Client: Which surface of the target does this binder cover?

Consultant: The target is a bacterial HicB family protein, and the binder, a nanobody, covers several of its strands and a neighboring helical patch. Every structure and effect here is predicted; none comes from measurement.

Client: Here is the target sequence: MKFTALIRQEGKLFSSLCLELDVASTGATAEEAKSNLIEAIELYLEEATEEEVTTRYQPYSLVAPLEVKVG

And the starting nanobody: QVQLVESGGGLVQAGGSLRLSCAASGFSIRFYTLYWYRQAPGKEREWVAAINMGGTRTEYADSVKGRFTISRDNAKNTVYLQMNSLKPEDTAVYYCYVLSIDGYWGQGTQVTVSA

Modelled complex:
Amino acid sequence: MKFTALIRQEGKLFSSLCLELDVASTGATAEEAKSNLIEAIELYLEEATEEEVTTRYQPYSLVAPLEVKVG
Amino acid sequence: QVQLVESGGGLVQAGGSLRLSCAASGFSIRFYTLYWYRQAPGKEREWVAAINMGGTRTEYADSVKGRFTISRDNAKNTVYLQMNSLKPEDTAVYYCYVLSIDGYWGQGTQVTVSA
């Protein structure tokens, strides 16, 4: 399965968020935050019921660049 | 309605201990990573601790490592921060946070550590 990770640096910590499942993790580096998020997603899918996944899952997540005019 | 409510703050002398609680309502914390942040007057909010949804991984800012312990009790829908060996530099408003698309912050609880 494929998911979308949003990774941000928050001070000395990187956060990672799965946009489709609303599952989050952290790491000392961006790569570690990504690896920890994969683990969190796998744990969620192993433990969550089909009903919980259906309620929580948003299959149409995407990240896109925008170009705007600033007055 | 989603709410996070922190409690357990107060005035304590340096070297003392406090235990903060954050009670969640309107949702279950079971499948969320939980965080503590703090904000001292005139400073930016800074991350303090994190605990994964399984409770098997905890992470701490260097400034609190070895002194603070984050824990969770999913049955009570509550996350905790045990703060030991408190220093005046730990004086801040402490917030619990759920990292989510919507993002949920508590109202904060004041911790004041006197010299």
């Amino acid at each position: 399965m494929k998911f979308t990770a949003l990774i941000r640096q928050e001070g000395k910590l990187f956060s990672s968020l799965c946009l489709e499942l609303d599952v989050a993790s952290t790491g000392a580096t961006a790569e570690e935050a990504k690896s920890n998020l994969i683990e969190a997603i796998e744990l969620y899918l192993e433990e969550a019921t089909e009903e919980e996944v259906t309620t929580r899952y948003q299959p149409y997540s995407l990240v896109a660049p925008l170009e705007v005019k600033v007055g | 309605q989603v709410q996070l409510v922190e409690s357990g703050g107060g005035l304590v002398q340096a070297g003392g201990s406090l235990r903060l609680s954050c009670a969640a309502s309107g949702f279950s914390i079971r499948f969320y990573t939980l965080y503590w942040y703090r904000q001292a007057p005139g400073k930016e909010r800074e991350w303090v601790a994190a605990i994964n949804m399984g409770g098997t991984r905890t992470e701490y800012a260097d400034s609190v490592k070895g002194r603070f312990t984050i824990s969770r009790d999913n049955a009570k829908n509550t996350v905790y921060l045990q703060m030991n060996s408190l220093k005046p530099e730990d004086t801040a408003v402490y917030y619990c946070y759920v990292l989510s698309i919507d993002g949920y912050w508590g109202q904060g609880t004041q911790v004041t550590v006197s010299a």

Numbering is sequential along each chain, with no antibody scheme. The first trial is L99Y, in CDR3, where the binder's Leu99 rests on target Ala24. How does it compare with the start?

Consultant: Predicted affinity matches closely. Tyrosine also reaches target Ser15 and Leu17, but that wider contact brings no clear gain, so the start remains the current lead.

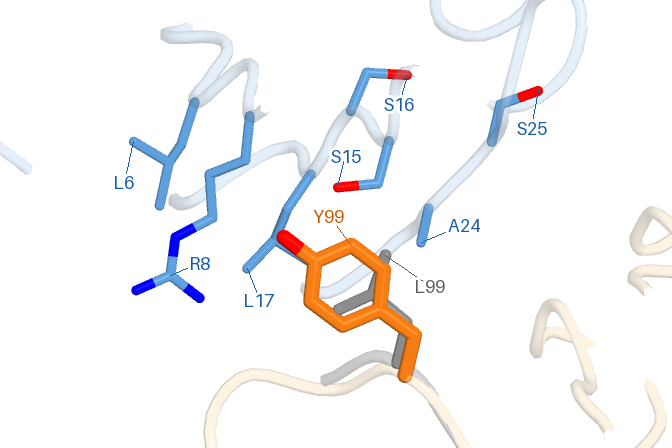
L99Y near target Ser15, Leu17 and Ala24, with the old side chain gray, the new one orange and target residues blue. These views use one predicted model apiece and draw its polar contacts as dashes; the text goes by what most predictions agree on, which may be fewer bonds.

Client: Next door, Ser100 hydrogen-bonds to target Asp22. Does S100H hurt binding?

Consultant: Yes, binding is predicted to suffer. No reliable bound arrangement emerges, so I can only infer that the ring is too bulky to replace serine's small hydroxyl.

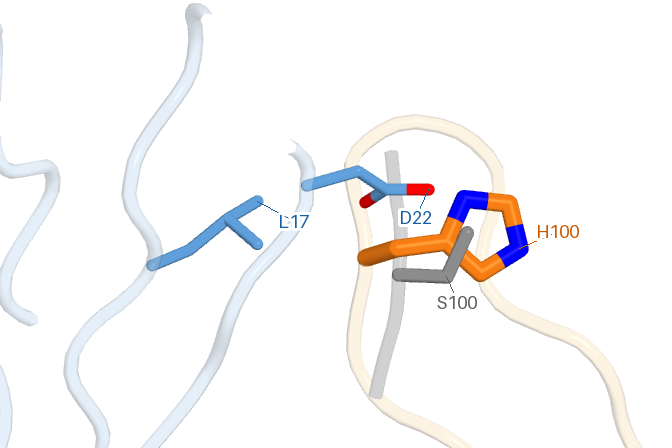
S100H with target Leu17 and Asp22.

Client: In CDR1, Thr33 leans on target Ala24 and hydrogen-bonds to its backbone. Would I regret ordering T33S?

Consultant: Not really; predicted binding is about unchanged. Serine keeps the hydrogen bond and loses the packing, suggesting that threonine's methyl adds little. The current lead stays.

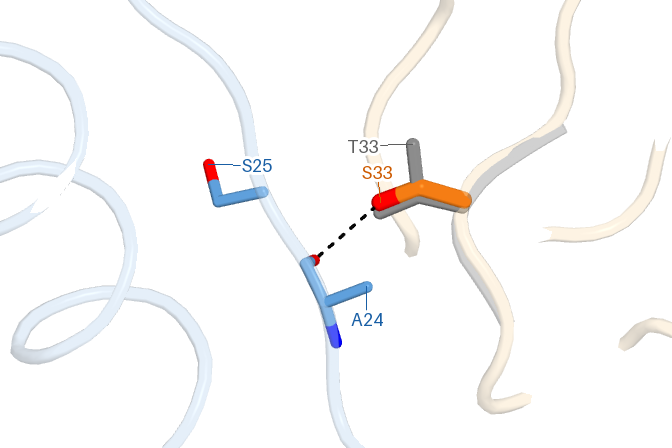
T33S with target Ala24 and Ser25.

Client: This trial combines F31G, S100T and I101T. In CDR1, Phe31 lies against target Tyr44, Glu47, Ala48 and Glu52, its backbone bonded to Arg56. Ser100 bonds to target Asp22, while Ile101 touches Leu19 and Asp22 and bonds to the latter through its backbone. How does it compare?

Consultant: It falls short in the predictions, with no dependable pose. Stripping hydrophobic bulk from two loops may be costly, but this trial cannot assign blame to any one edit.

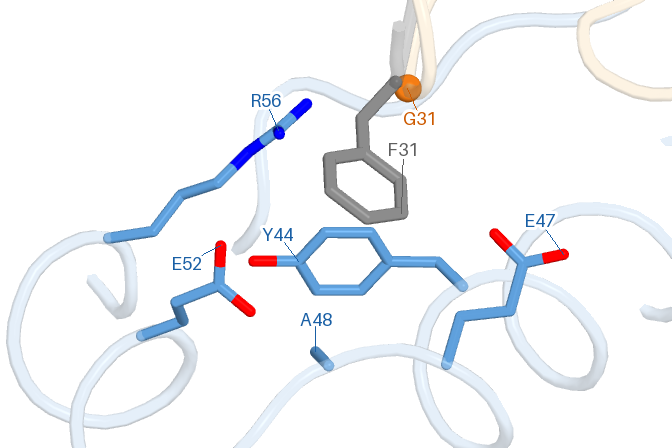
F31G with target Tyr44, Glu47, Ala48, Glu52 and Arg56.

Client: Does I101E, replacing the isoleucine against target Leu19 and Asp22, hurt binding?

Consultant: Yes, modelled binding weakens, and the pose is uncertain. A negative charge beside Asp22 probably causes repulsion.

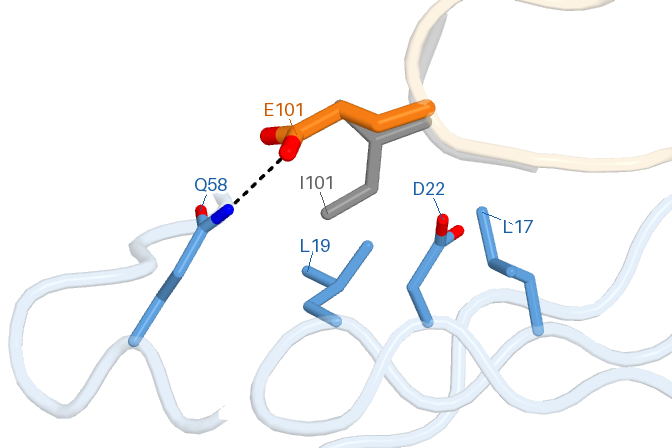
I101E with target Leu17, Leu19, Asp22 and Gln58.

Client: F31N replaces the ring lying on the target's helical patch around Tyr44. Would I regret it?

Consultant: Probably; predicted binding gets worse. There are no trustworthy contacts to read, but a small polar amide seems a poor substitute for a broad aromatic face.

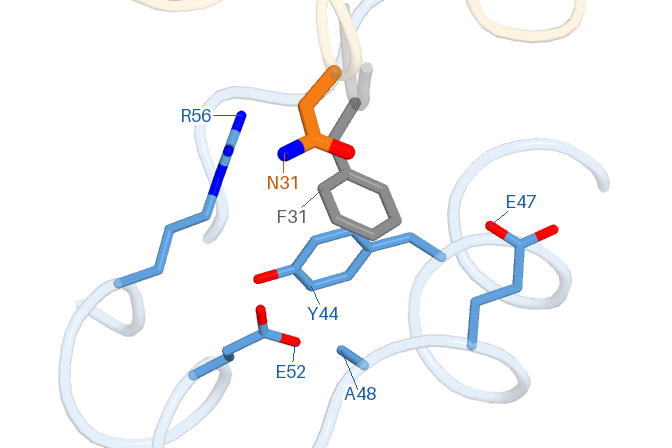
F31N with target Tyr44, Glu47, Ala48, Glu52 and Arg56.

Client: How does S100E compare, with glutamate replacing the serine bonded to target Asp22?

Consultant: It is computed to fall short, without a settled pose. Glutamate is longer and puts one acid beside another; either could be the trouble.

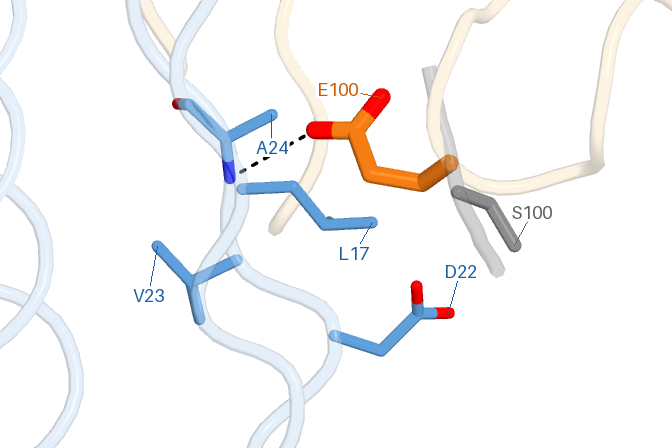
S100E with target Leu17, Asp22, Val23 and Ala24.

Client: Asparagine, like that serine, could donate a hydrogen bond to target Asp22. Does S100N hurt?

Consultant: Yes, binding is expected to suffer, and the pose is again unreliable. Being a neutral donor is apparently insufficient, so size or geometry probably matters.

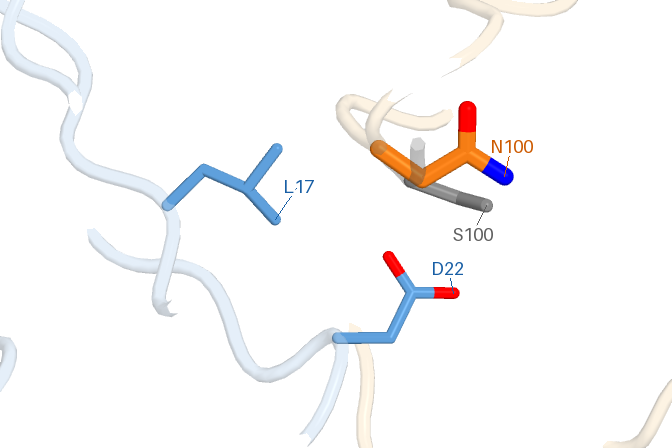
S100N with target Leu17 and Asp22.

Client: T33L gives up the hydroxyl that bonds to the backbone of target Ala24. Is that an order I'd regret?

Consultant: No, it improves predicted binding and joins the current lead. Leucine lies across target Ala24, Ser25 and Thr26, although the binder's Tyr35 loses its packing against Thr26. Covering this strand with a nonpolar side chain seems worth more than the hydrogen bond.

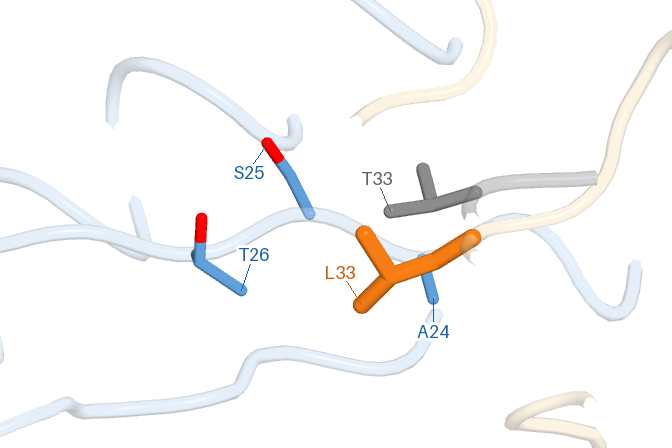
T33L with target Ala24, Ser25 and Thr26.

Client: S100T keeps a hydroxyl where serine bonds to target Asp22. How does it compare with the current lead?

Consultant: It falls short in predicted affinity and yields no convincing pose. Even an added methyl may crowd this position or turn the hydroxyl away.

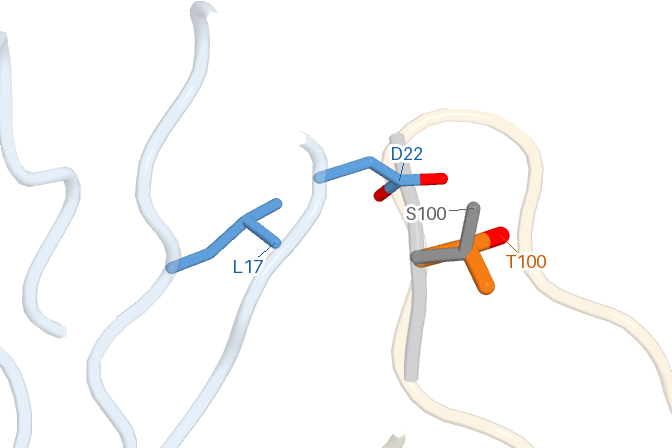
S100T with target Leu17 and Asp22.

Client: Leu99 still touches just target Ala24. Before I order L99F, does it hurt binding?

Consultant: No, it is predicted to help greatly, and the current lead takes it on. Phenylalanine covers target Ser15 and Ala24, and the binder's Ile101 now reaches Leu17, though framework Tyr37 loses its hydrogen bond to target Glu10. The ring probably fills the space over these small residues better. Tyrosine's neutral result could reflect its hydroxyl, or the fact that position 33 was still threonine.

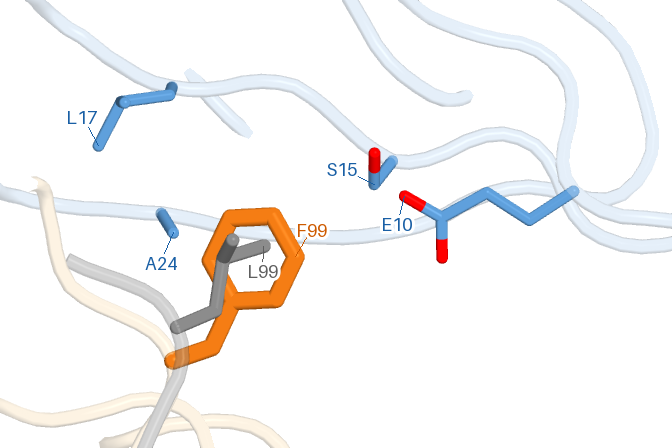
L99F with target Glu10, Ser15, Leu17 and Ala24.

Client: Ile101 now touches target Leu17, Leu19 and Asp22. Would I regret I101H?

Consultant: Probably; modelled binding gets worse. Histidine keeps the Leu19 and Asp22 contacts, including the backbone bond to Asp22, and adds a hydrogen bond to Leu19's backbone, but loses Leu17. Perhaps that new bond cannot repay the lost packing for a rigid ring.

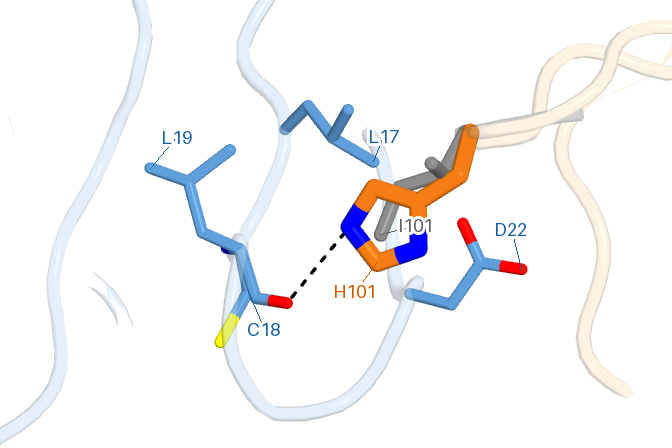
I101H with target Leu17, Cys18, Leu19 and Asp22.

Client: With Phe99 in place, Ser100 still bonds to target Asp22. How does S100T compare in this setting?

Consultant: It falls short again in the predictions. Threonine only grazes Asp22 and loses the hydrogen bond, which supports the idea that branching misplaces the hydroxyl.

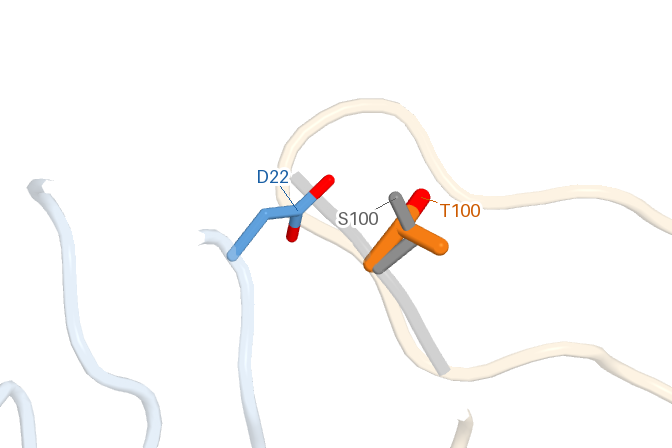
S100T with target Asp22.

Client: L33T restores threonine where leucine spans target Ala24, Ser25 and Thr26. Does it hurt?

Consultant: Yes, predicted binding suffers badly, and the pose becomes uncertain. The penalty exceeds leucine's original gain, hinting that Phe99 depends on Leu33, since both rest on target Ala24.

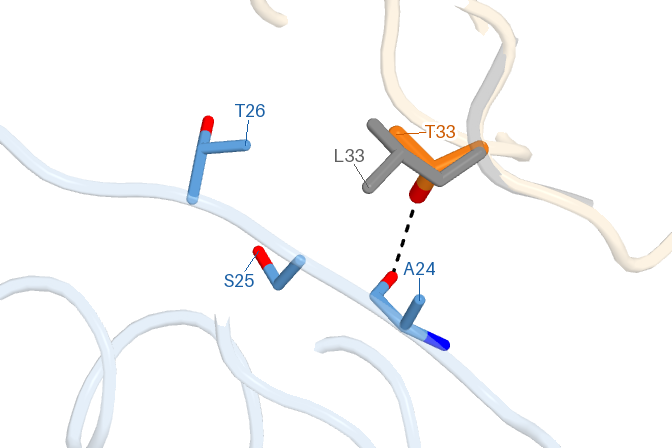
L33T with target Ala24, Ser25 and Thr26.

Client: Would I regret F31T, N52H and F99M together? Phe31 covers target Tyr44, Glu47 and Ala48, Asn52 in CDR2 has no stable contact, and Phe99 covers target Ser15 and Ala24.

Consultant: Probably; predicted binding gets much worse. Thr31 hydrogen-bonds to target Arg56 but packs only against Tyr44, His52 merely brushes Ser25, and Met99 keeps only Ala24. The binder's Arg30 gains a salt bridge to target Glu52, while Leu33 loses Thr26 and Met53 loses Ala40. Removing both aromatic rings is a plausible cause, though the edits cannot be separated.

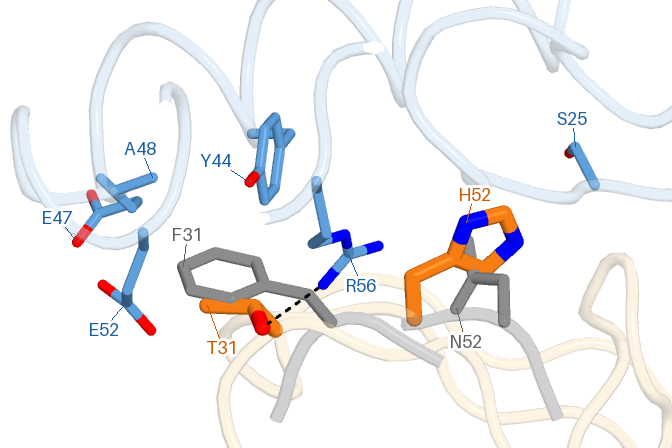
F31T and N52H with target Ser25, Tyr44, Glu47, Ala48, Glu52 and Arg56.

Client: Next come Y35L, A50P and I101K. Tyr35 skims target Glu10, Leu13, Ser15 and Thr26, Ala50 in CDR2 has no lasting contact, and Ile101 touches Leu17, Leu19 and Asp22. How does the trio compare?

Consultant: It outperforms the current lead in predicted affinity, and all three edits carry forward. Leu35 only grazes target Leu13, while Pro50 settles against Leu13 and Thr26. Lys101 gives up packing on Leu17 and Leu19, keeps its hold on Asp22, and hydrogen-bonds to Gln58 and Leu19's backbone.

In the framework, Tyr37 touches and bonds to target Glu10, Trp47 bonds to that residue's backbone, and Glu59 loses contact with target Leu13. Proline may fill a gap, and a flexible, positive lysine may suit the area around Asp22, but no edit can take the credit alone.

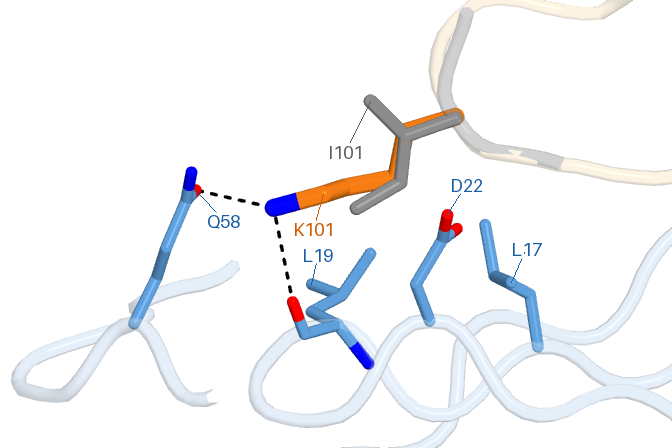
I101K with target Leu17, Leu19, Asp22 and Gln58.

Client: Phe31 still covers target Tyr44, Glu47 and Ala48. Does F31S hurt binding?

Consultant: Yes, binding is predicted to suffer. Serine keeps the backbone bond to target Arg56 and adds another hydrogen bond to it, but packs only against Tyr44. The binder's Arg30 switches its salt bridge from target Glu47 to Glu52. The extra polar contact apparently cannot replace the ring's coverage.

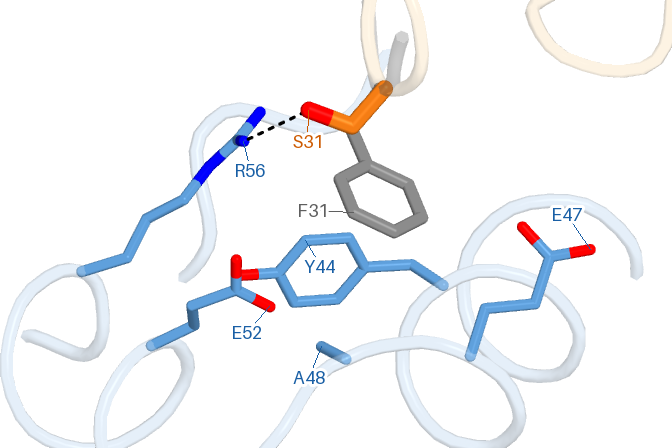
F31S with target Tyr44, Glu47, Ala48, Glu52 and Arg56.

Client: Which design is best overall?

Consultant: The one carrying T33L, Y35L, A50P, L99F and I101K. It is predicted to bind far better than the start, with a confidently modelled interface.

Its sequence is: QVQLVESGGGLVQAGGSLRLSCAASGFSIRFYLLLWYRQAPGKEREWVAPINMGGTRTEYADSVKGRFTISRDNAKNTVYLQMNSLKPEDTAVYYCYVFSKDGYWGQGTQVTVSA

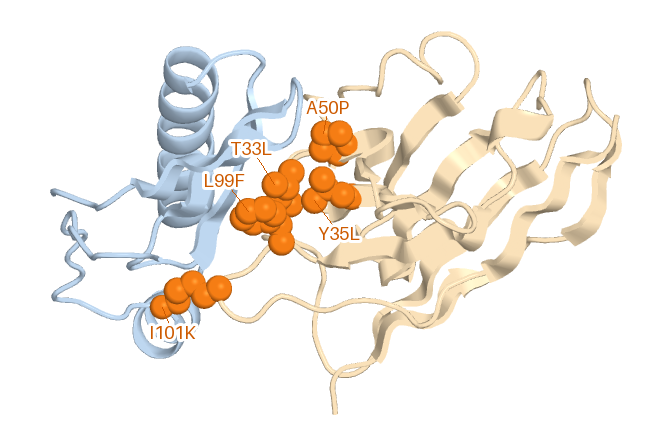
The whole final complex, with the target pale blue, the binder pale orange and side chains that differ from the start as orange spheres.

Client: So what does this target want from a binder?

Consultant: The predictions favor nonpolar coverage in two areas. Against the target's helical Tyr44, Glu47 and Ala48, they favor phenylalanine at binder position 31, with the unedited Met53 nearby on Ala40, Leu43 and Tyr44. On the strands, they favor Leu33 and Phe99 together around target Ala24.

Polar contacts appear to need a precise fit. Position 100 favors serine, bonded to target Asp22. Lys101, bonded to target Leu19, Asp22 and Gln58, is favored as a set with Leu35 and Pro50. The binder's Arg30, Arg57 and Asp62 form modelled salt bridges with target Glu47, Glu39 and Lys12, respectively, though no trial edits them.

The predictions argue against small polar residues at 31, threonine at 33 alongside Phe99, larger or branched replacements for Ser100, and glutamate or histidine at 101.